A binder for this site on the autoproteolytic subunit of bacterial translesion DNA polymerase V had to satisfy two kinds of chemistry. Strands presented aromatic and aliphatic side chains to be shielded from water, while neighbouring loops carried charges that needed either solvent or a polar partner. All structures and binding effects described here were predicted by computer, and none was measured.

Target sequence: MRISELYDTIGIIENKIQLPLFNYAVSAGFPSPADDYIDIKLDLNEYLIKRPASTFLVRVKGESMTKAGIYDGDLLTVDRSILPGNGKIVIAVINGECTVKRIQYKNDILYLLPENDAYEPIIIKEPTDTVFVWGVVTHVIHPLL

Starting binder, 66 residues: RPPTLLDQAEAMGARIIREARGDPRLLARGTSRLFARFDRVMPPEELAGTYQLFLRLLNAIWEANQ

Computed backbone of the complex, before any changes:
Amino acid sequence: MRISELYDTIGIIENKIQLPLFNYAVSAGFPSPADDYIDIKLDLNEYLIKRPASTFLVRVKGESMTKAGIYDGDLLTVDRSILPGNGKIVIAVINGECTVKRIQYKNDILYLLPENDAYEPIIIKEPTDTVFVWGVVTHVIHPLL
Amino acid sequence: RPPTLLDQAEAMGARIIREARGDPRLLARGTSRLFARFDRVMPPEELAGTYQLFLRLLNAIWEANQ
Repeated sequence: MRISELYDTIGIIENKIQLPLFNYAVSAGFPSPADDYIDIKLDLNEYLIKRPASTFLVRVKGESMTKAGIYDGDLLTVDRSILPGNGKIVIAVINGECTVKRIQYKNDILYLLPENDAYEPIIIKEPTDTVFVWGVVTHVIHPLL
Repeated sequence: RPPTLLDQAEAMGARIIREARGDPRLLARGTSRLFARFDRVMPPEELAGTYQLFLRLLNAIWEANQ
């Protein structure tokens, strides 16, 4: 899965669009009153982009992450302020190619794992300057239309 | 004035782009070395500029692969 578009998020916070988030909580098996269904207002920019200066939008192409719910043409939010850790989905640069992988550290070996059985893991046994993690994926936005 | 950390990172980034001449592997190698030196050490007032530099380097790698 490769990157097809890349954007920064500086300036997005200046446009606030507050939308109601309906919470249909069931308490003790009884329906809540209608005002209990509207807990908060949510601006999606503020929800998705905690740190605009370190957060980027990435459009992806390909099928190597479909088991993670990431499909061709999806948008990802990527935060460079988050340290990579086991099980996180990241943007990695591998031999000059920008790609999306799940990371796993095991026995001092770095595994860059696709989320599709048709694709092979990349195994990094020693530190190298031809492979690096650029940022951590925080959200997927998948259009259904 | 003396060069800031961002001035130093910008100078290194410019050399990487110039010397790689569009080779995505050289761009990526240089970017990896720049990250090892400057990532996560910048003072708060330089973070925005630092991330814009990183964005330019990543875009250069992406464009070199097209």

The binder met the target mainly through its second and third helices. Each design was made from the best one so far, called the parent. Residues belong to the binder unless identified as the target's.

Arg29→Asn replaced a helix 2 residue that lay against target Asp129 in a salt bridge. The variant showed reduced predicted binding, and no reliable complex emerged. Asparagine may have been too short to maintain contact with the aspartate.

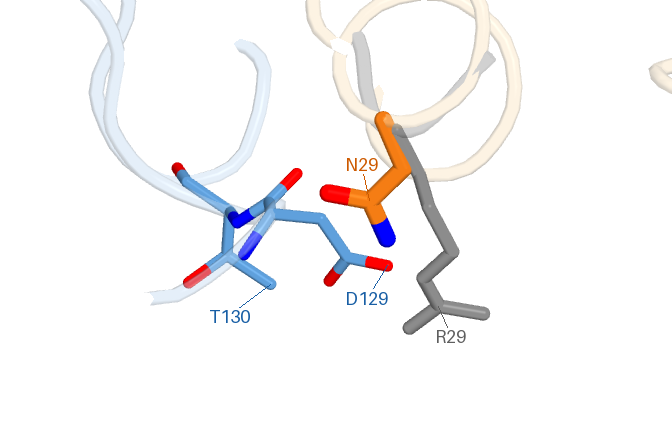
Arg29→Asn overlaid on the parent's pose near target Asp129, with the old side chain gray, the new one orange and target residues blue. Only one of the repeated predictions is pictured each time, with dashes for its possible hydrogen bonds; the text counts only contacts that most of the models share.

Pro24→Tyr + Arg25→Ser altered helix 2 where proline rested on target Gly96 and arginine grazed target Asn95 and Gly96. According to the prediction, the pair made the binder worse at holding the target. Its placement became uncertain, and neither replacement could be blamed alone.

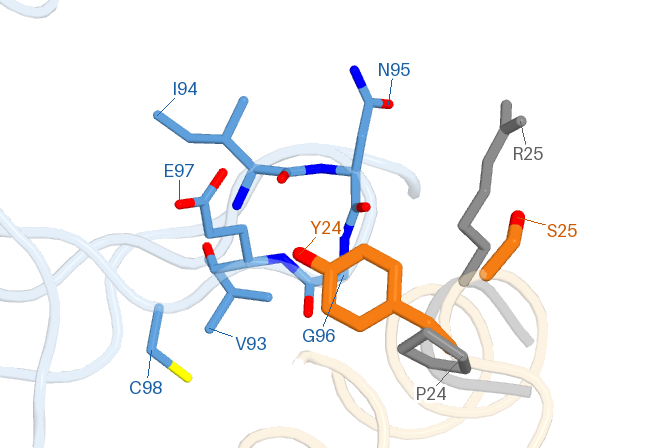
Pro24→Tyr + Arg25→Ser overlaid on the parent's pose near target Asn95 and Gly96.

Ala28→Glu + Arg40→Pro changed a helix 2 alanine that brushed target Val93, Gly96, Asp129 and Phe132, and a loop arginine that touched target Leu83 and hydrogen-bonded to the backbone of target Arg80. Against the parent, the design likely lost on computed binding. No dependable pose resulted; crowding by glutamate or loop distortion by proline could have been responsible.

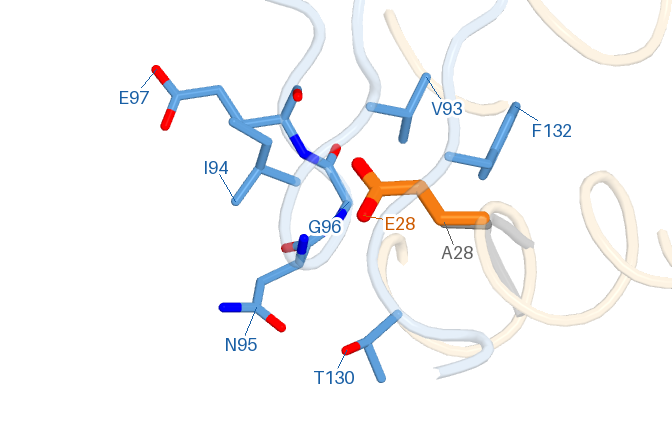
Ala28→Glu overlaid on the parent's pose near target Val93 and Phe132.

Tyr51→Leu removed a helix 3 ring that contacted target Ala53, Ser54, Phe56 and Arg80. The variant showed weaker predicted binding and could not be placed with confidence. This parent may have depended on the ring's broad contact.

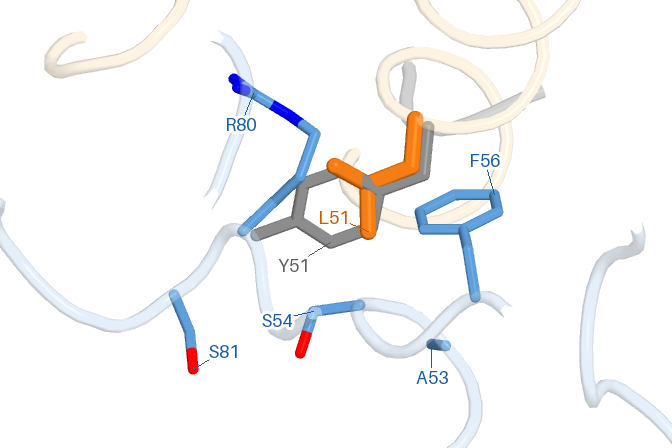
Tyr51→Leu overlaid on the parent's pose near target Ala53, Phe56 and Arg80.

Thr50→Tyr + Phe54→Thr changed two helix 3 residues, of which only the phenylalanine had a steady partner, target Arg80. The pair was predicted to make the binder far better at holding the target, and this design became the parent. Thr54 kept that contact and added a hydrogen bond, involving backbone, to target Trp134. Tyr50 only grazed target Arg80, while Tyr51 gained target Ser81. The smaller residue at 54 plausibly let the helix settle closer, although the replacements were not separated.

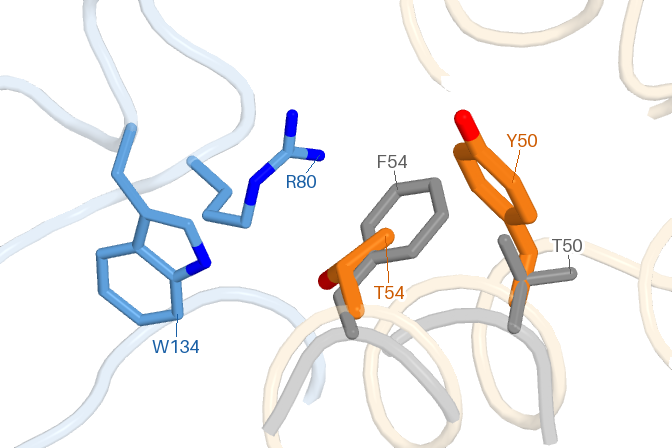
Thr50→Tyr + Phe54→Thr beside target Arg80 and Trp134.

Tyr51→Leu was repeated in the new parent, where the ring touched target Ala53, Ser54, Arg80 and Ser81. The design likely tied on computed binding. Leucine kept the first three partners; elsewhere, Thr54's hydrogen bond disappeared, while Thr31 and Leu57 gained target Trp134. The remodelled interface apparently relied less on the ring.

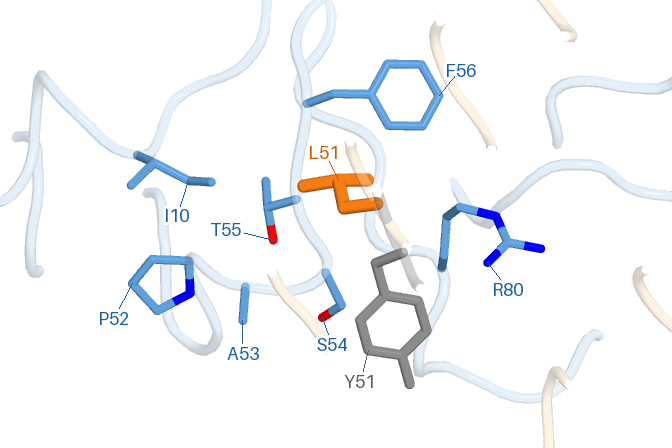
Tyr51→Leu beside target Ala53, Ser54 and Arg80.

Phe35→Asp put a charge in helix 2 where a ring had met target Arg80, Phe132 and Trp134. The variant showed reduced binding in the model. Aspartate formed a salt bridge with the arginine, which apparently could not repay the loss of both aromatic contacts.

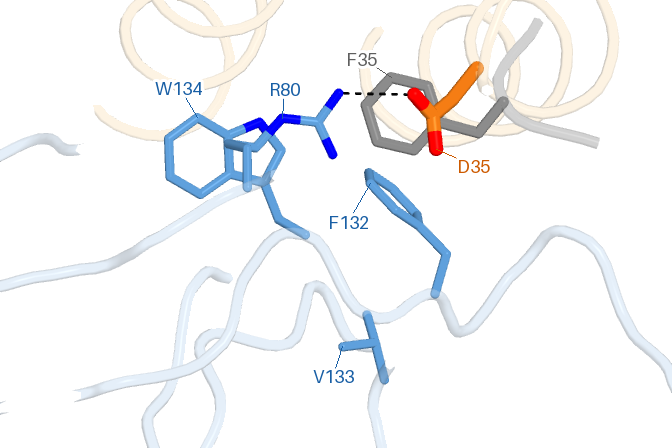
Phe35→Asp beside target Arg80, Phe132 and Trp134.

Leu55→His replaced a helix 3 residue lying against target Leu6, Asp8, Phe56 and Trp134. According to the prediction, the binder held no better or worse. Histidine gave up target Leu6 but hydrogen-bonded to the backbone of target Tyr7, perhaps an even trade.

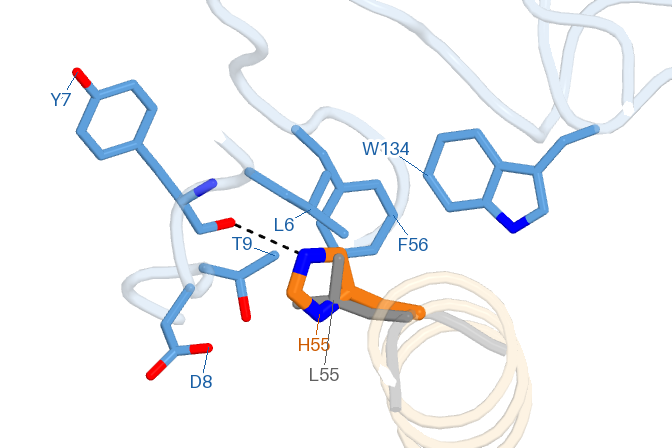
Leu55→His beside target Leu6, Tyr7 and Asp8.

Thr54→Met lengthened the residue that engaged target Arg80 and Trp134. Against the parent, it likely lost on predicted binding by a wide margin. No credible complex formed, suggesting that this position had little room for a long side chain.

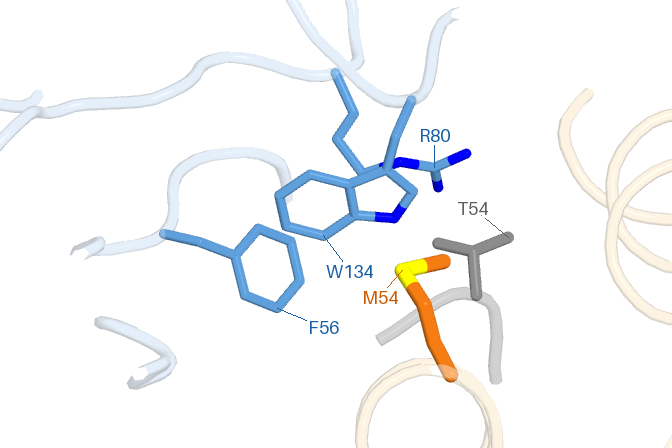
Thr54→Met beside target Phe56, Arg80 and Trp134.

Ser32→Gln extended a helix 2 residue touching target Asp129 and Phe132. The variant showed essentially unchanged predicted binding. Glutamine kept both contacts and hydrogen-bonded to the backbone of target Val131, possibly just replacing a bond to water.

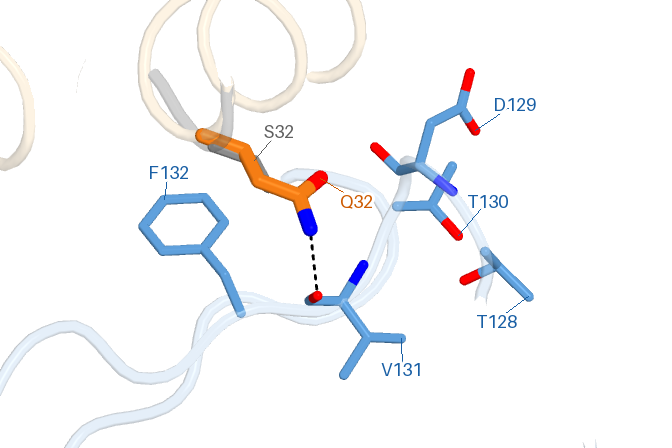
Ser32→Gln beside target Asp129, Val131 and Phe132.

Trp62→Ile removed a helix 3 ring that covered target Ile3 and Ser4 and hydrogen-bonded to the former's backbone. The binder was predicted to hold the target better, and the replacement was carried forward. Isoleucine met target Ile3, Leu6 and Cys98, although Leu55 and Ile61 each shed a contact. A compact aliphatic group probably fitted this nonpolar cluster better.

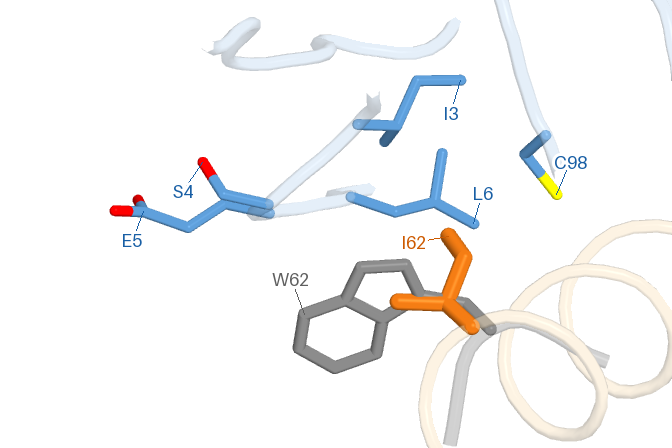
Trp62→Ile beside target Ile3, Leu6 and Cys98.

Phe35→Val + Ile61→Leu changed the ring facing target Arg80, Phe132 and Trp134, and a helix 3 residue facing target Val93 and Cys98. The pair likely tied with the parent on computed binding. Valine retained only target Phe132, while leucine added target Gly96, so losses and gains may have cancelled.

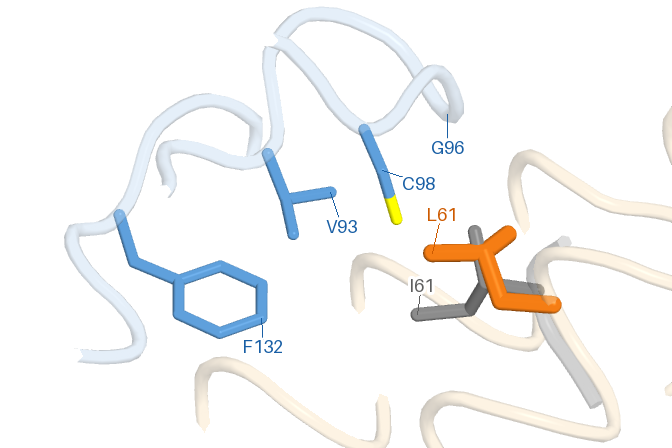
Ile61→Leu beside target Val93, Gly96 and Cys98.

Arg29→His + Gln52→Ala replaced the salt-bridge partner of target Asp129 and a helix 3 residue hydrogen-bonded to target Asp8. The variant showed poorer predicted binding. Histidine still touched target Asp129, but Ser32 and Arg33 let go of it, and alanine had no lasting partner. Losses at either aspartate could have mattered.

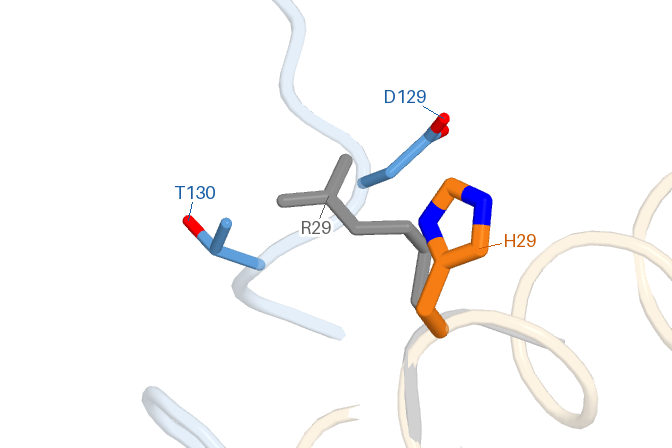
Arg29→His beside target Asp129 and Thr130.

Arg29→Gln neutralized the same salt-bridging residue on its own. According to the prediction, the binder held about as well as before. Glutamine lay against target Asp129 and hydrogen-bonded to it, suggesting that charge at 29 was dispensable.

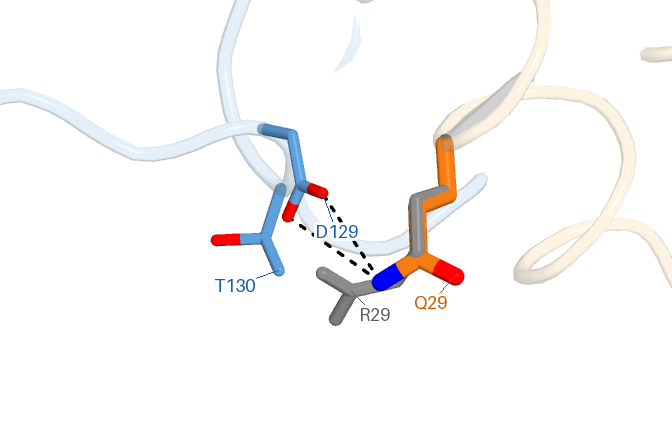
Arg29→Gln beside target Asp129 and Thr130.

Phe35→Trp enlarged the ring against target Arg80, Phe132 and Trp134. Compared with the parent, it likely lost heavily on computed binding. Tryptophan added target Val133, but Thr54's hydrogen bond vanished, and Tyr51 and Ile61 each lost a contact. The extra bulk may have levered helix 3 out of position.

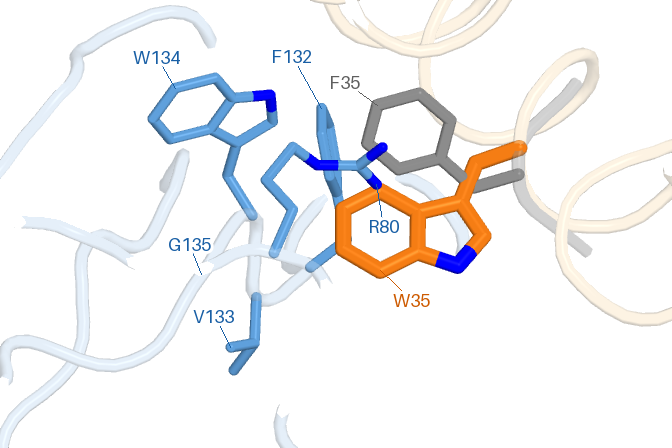
Phe35→Trp beside target Phe132, Val133 and Trp134.

Asn59→Leu changed a helix 3 residue that only skimmed target Leu6. The variant showed much the same predicted binding. Leucine made fuller contact there, perhaps too peripherally to matter.

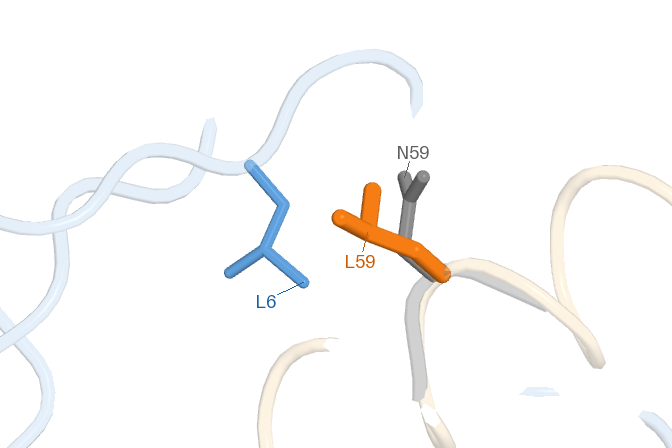
Asn59→Leu beside target Leu6.

Leu55→Gly removed a side chain that now rested on target Leu6 and Phe56. According to the prediction, the binder held the target better, and this design became the parent. Glycine scarcely reached the target, and Ile62 lost target Leu6, but Gln52 settled against target Asp8 and Gln66 hydrogen-bonded to the backbone of target Ser4. Glycine usually destabilizes helices, but here the freed space may have allowed better seating.

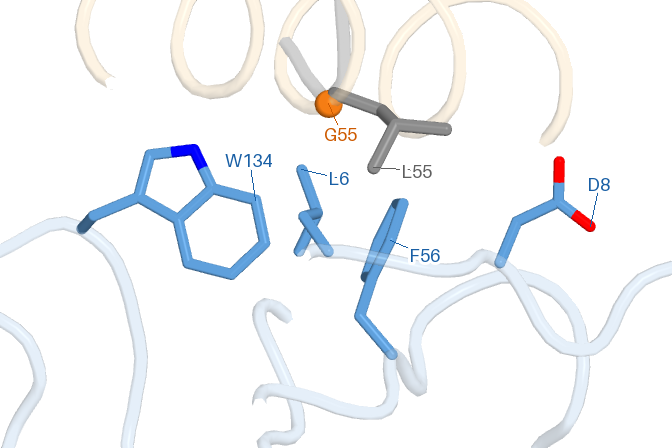
Leu55→Gly beside target Leu6, Asp8 and Phe56.

Phe35→Met + Arg56→Glu replaced the ring on target Arg80, Phe132 and Trp134, and a helix 3 arginine without a steady partner. The design likely tied on modelled binding. Methionine kept both aromatic contacts, which apparently sufficed, and glutamate remained unengaged.

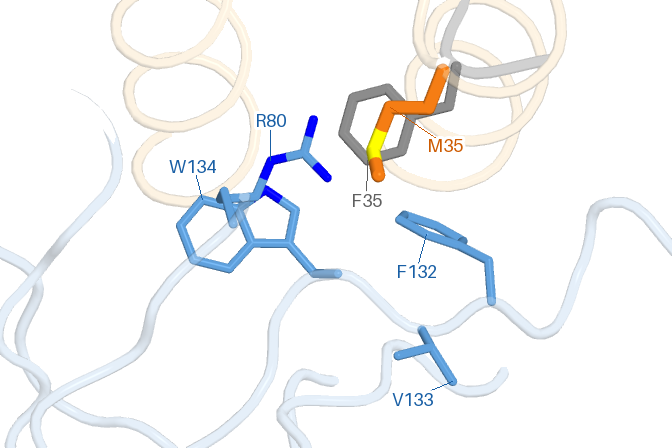
Phe35→Met beside target Phe132 and Trp134.

Arg29→Leu put a hydrocarbon in place of the salt bridge to target Asp129. The variant showed about the same predicted binding. Leucine still touched the aspartate, and Gln52 gained a hydrogen bond to the backbone of target Ala53. Contact at 29 again seemed more important than charge.

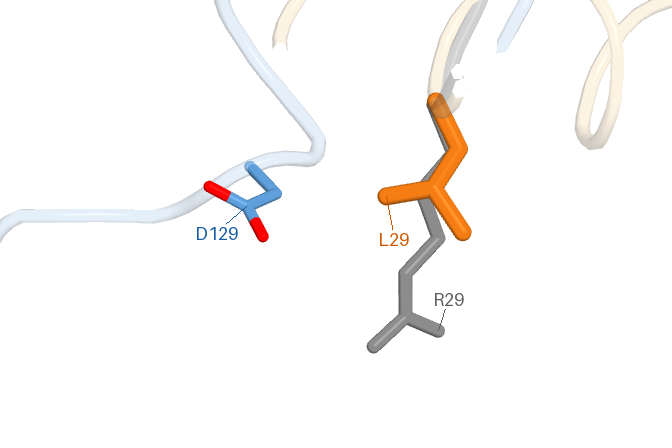
Arg29→Leu beside target Asp129.

The best design combined Thr50→Tyr + Phe54→Thr + Leu55→Gly + Trp62→Ile. It had a confidently modelled interface and ranked far above the start in predicted binding.

Its sequence: RPPTLLDQAEAMGARIIREARGDPRLLARGTSRLFARFDRVMPPEELAGYYQLTGRLLNAIIEANQ

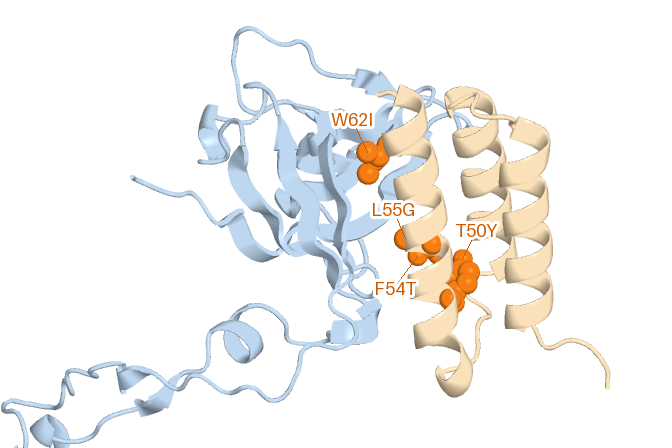
The final complex, with the target pale blue, the binder pale orange and side chains that differ from the start as orange spheres.

The predictions favored a close fit around target Arg80, Phe132 and Trp134. This meant a small residue such as threonine at 54, introduced together with Tyr50, and a medium-sized nonpolar residue at 35, where methionine and valine matched phenylalanine in paired replacements. They also favored glycine at 55 and isoleucine at 62, with Tyr51, Leu58 and Ile61 supplying further packing. Arg33 and Asp39 paired with target Asp129 and Arg80 respectively, while position 29 appeared to need reach more than charge. The choices to avoid were aspartate at 35 and, above all, extra bulk at 35 or 54.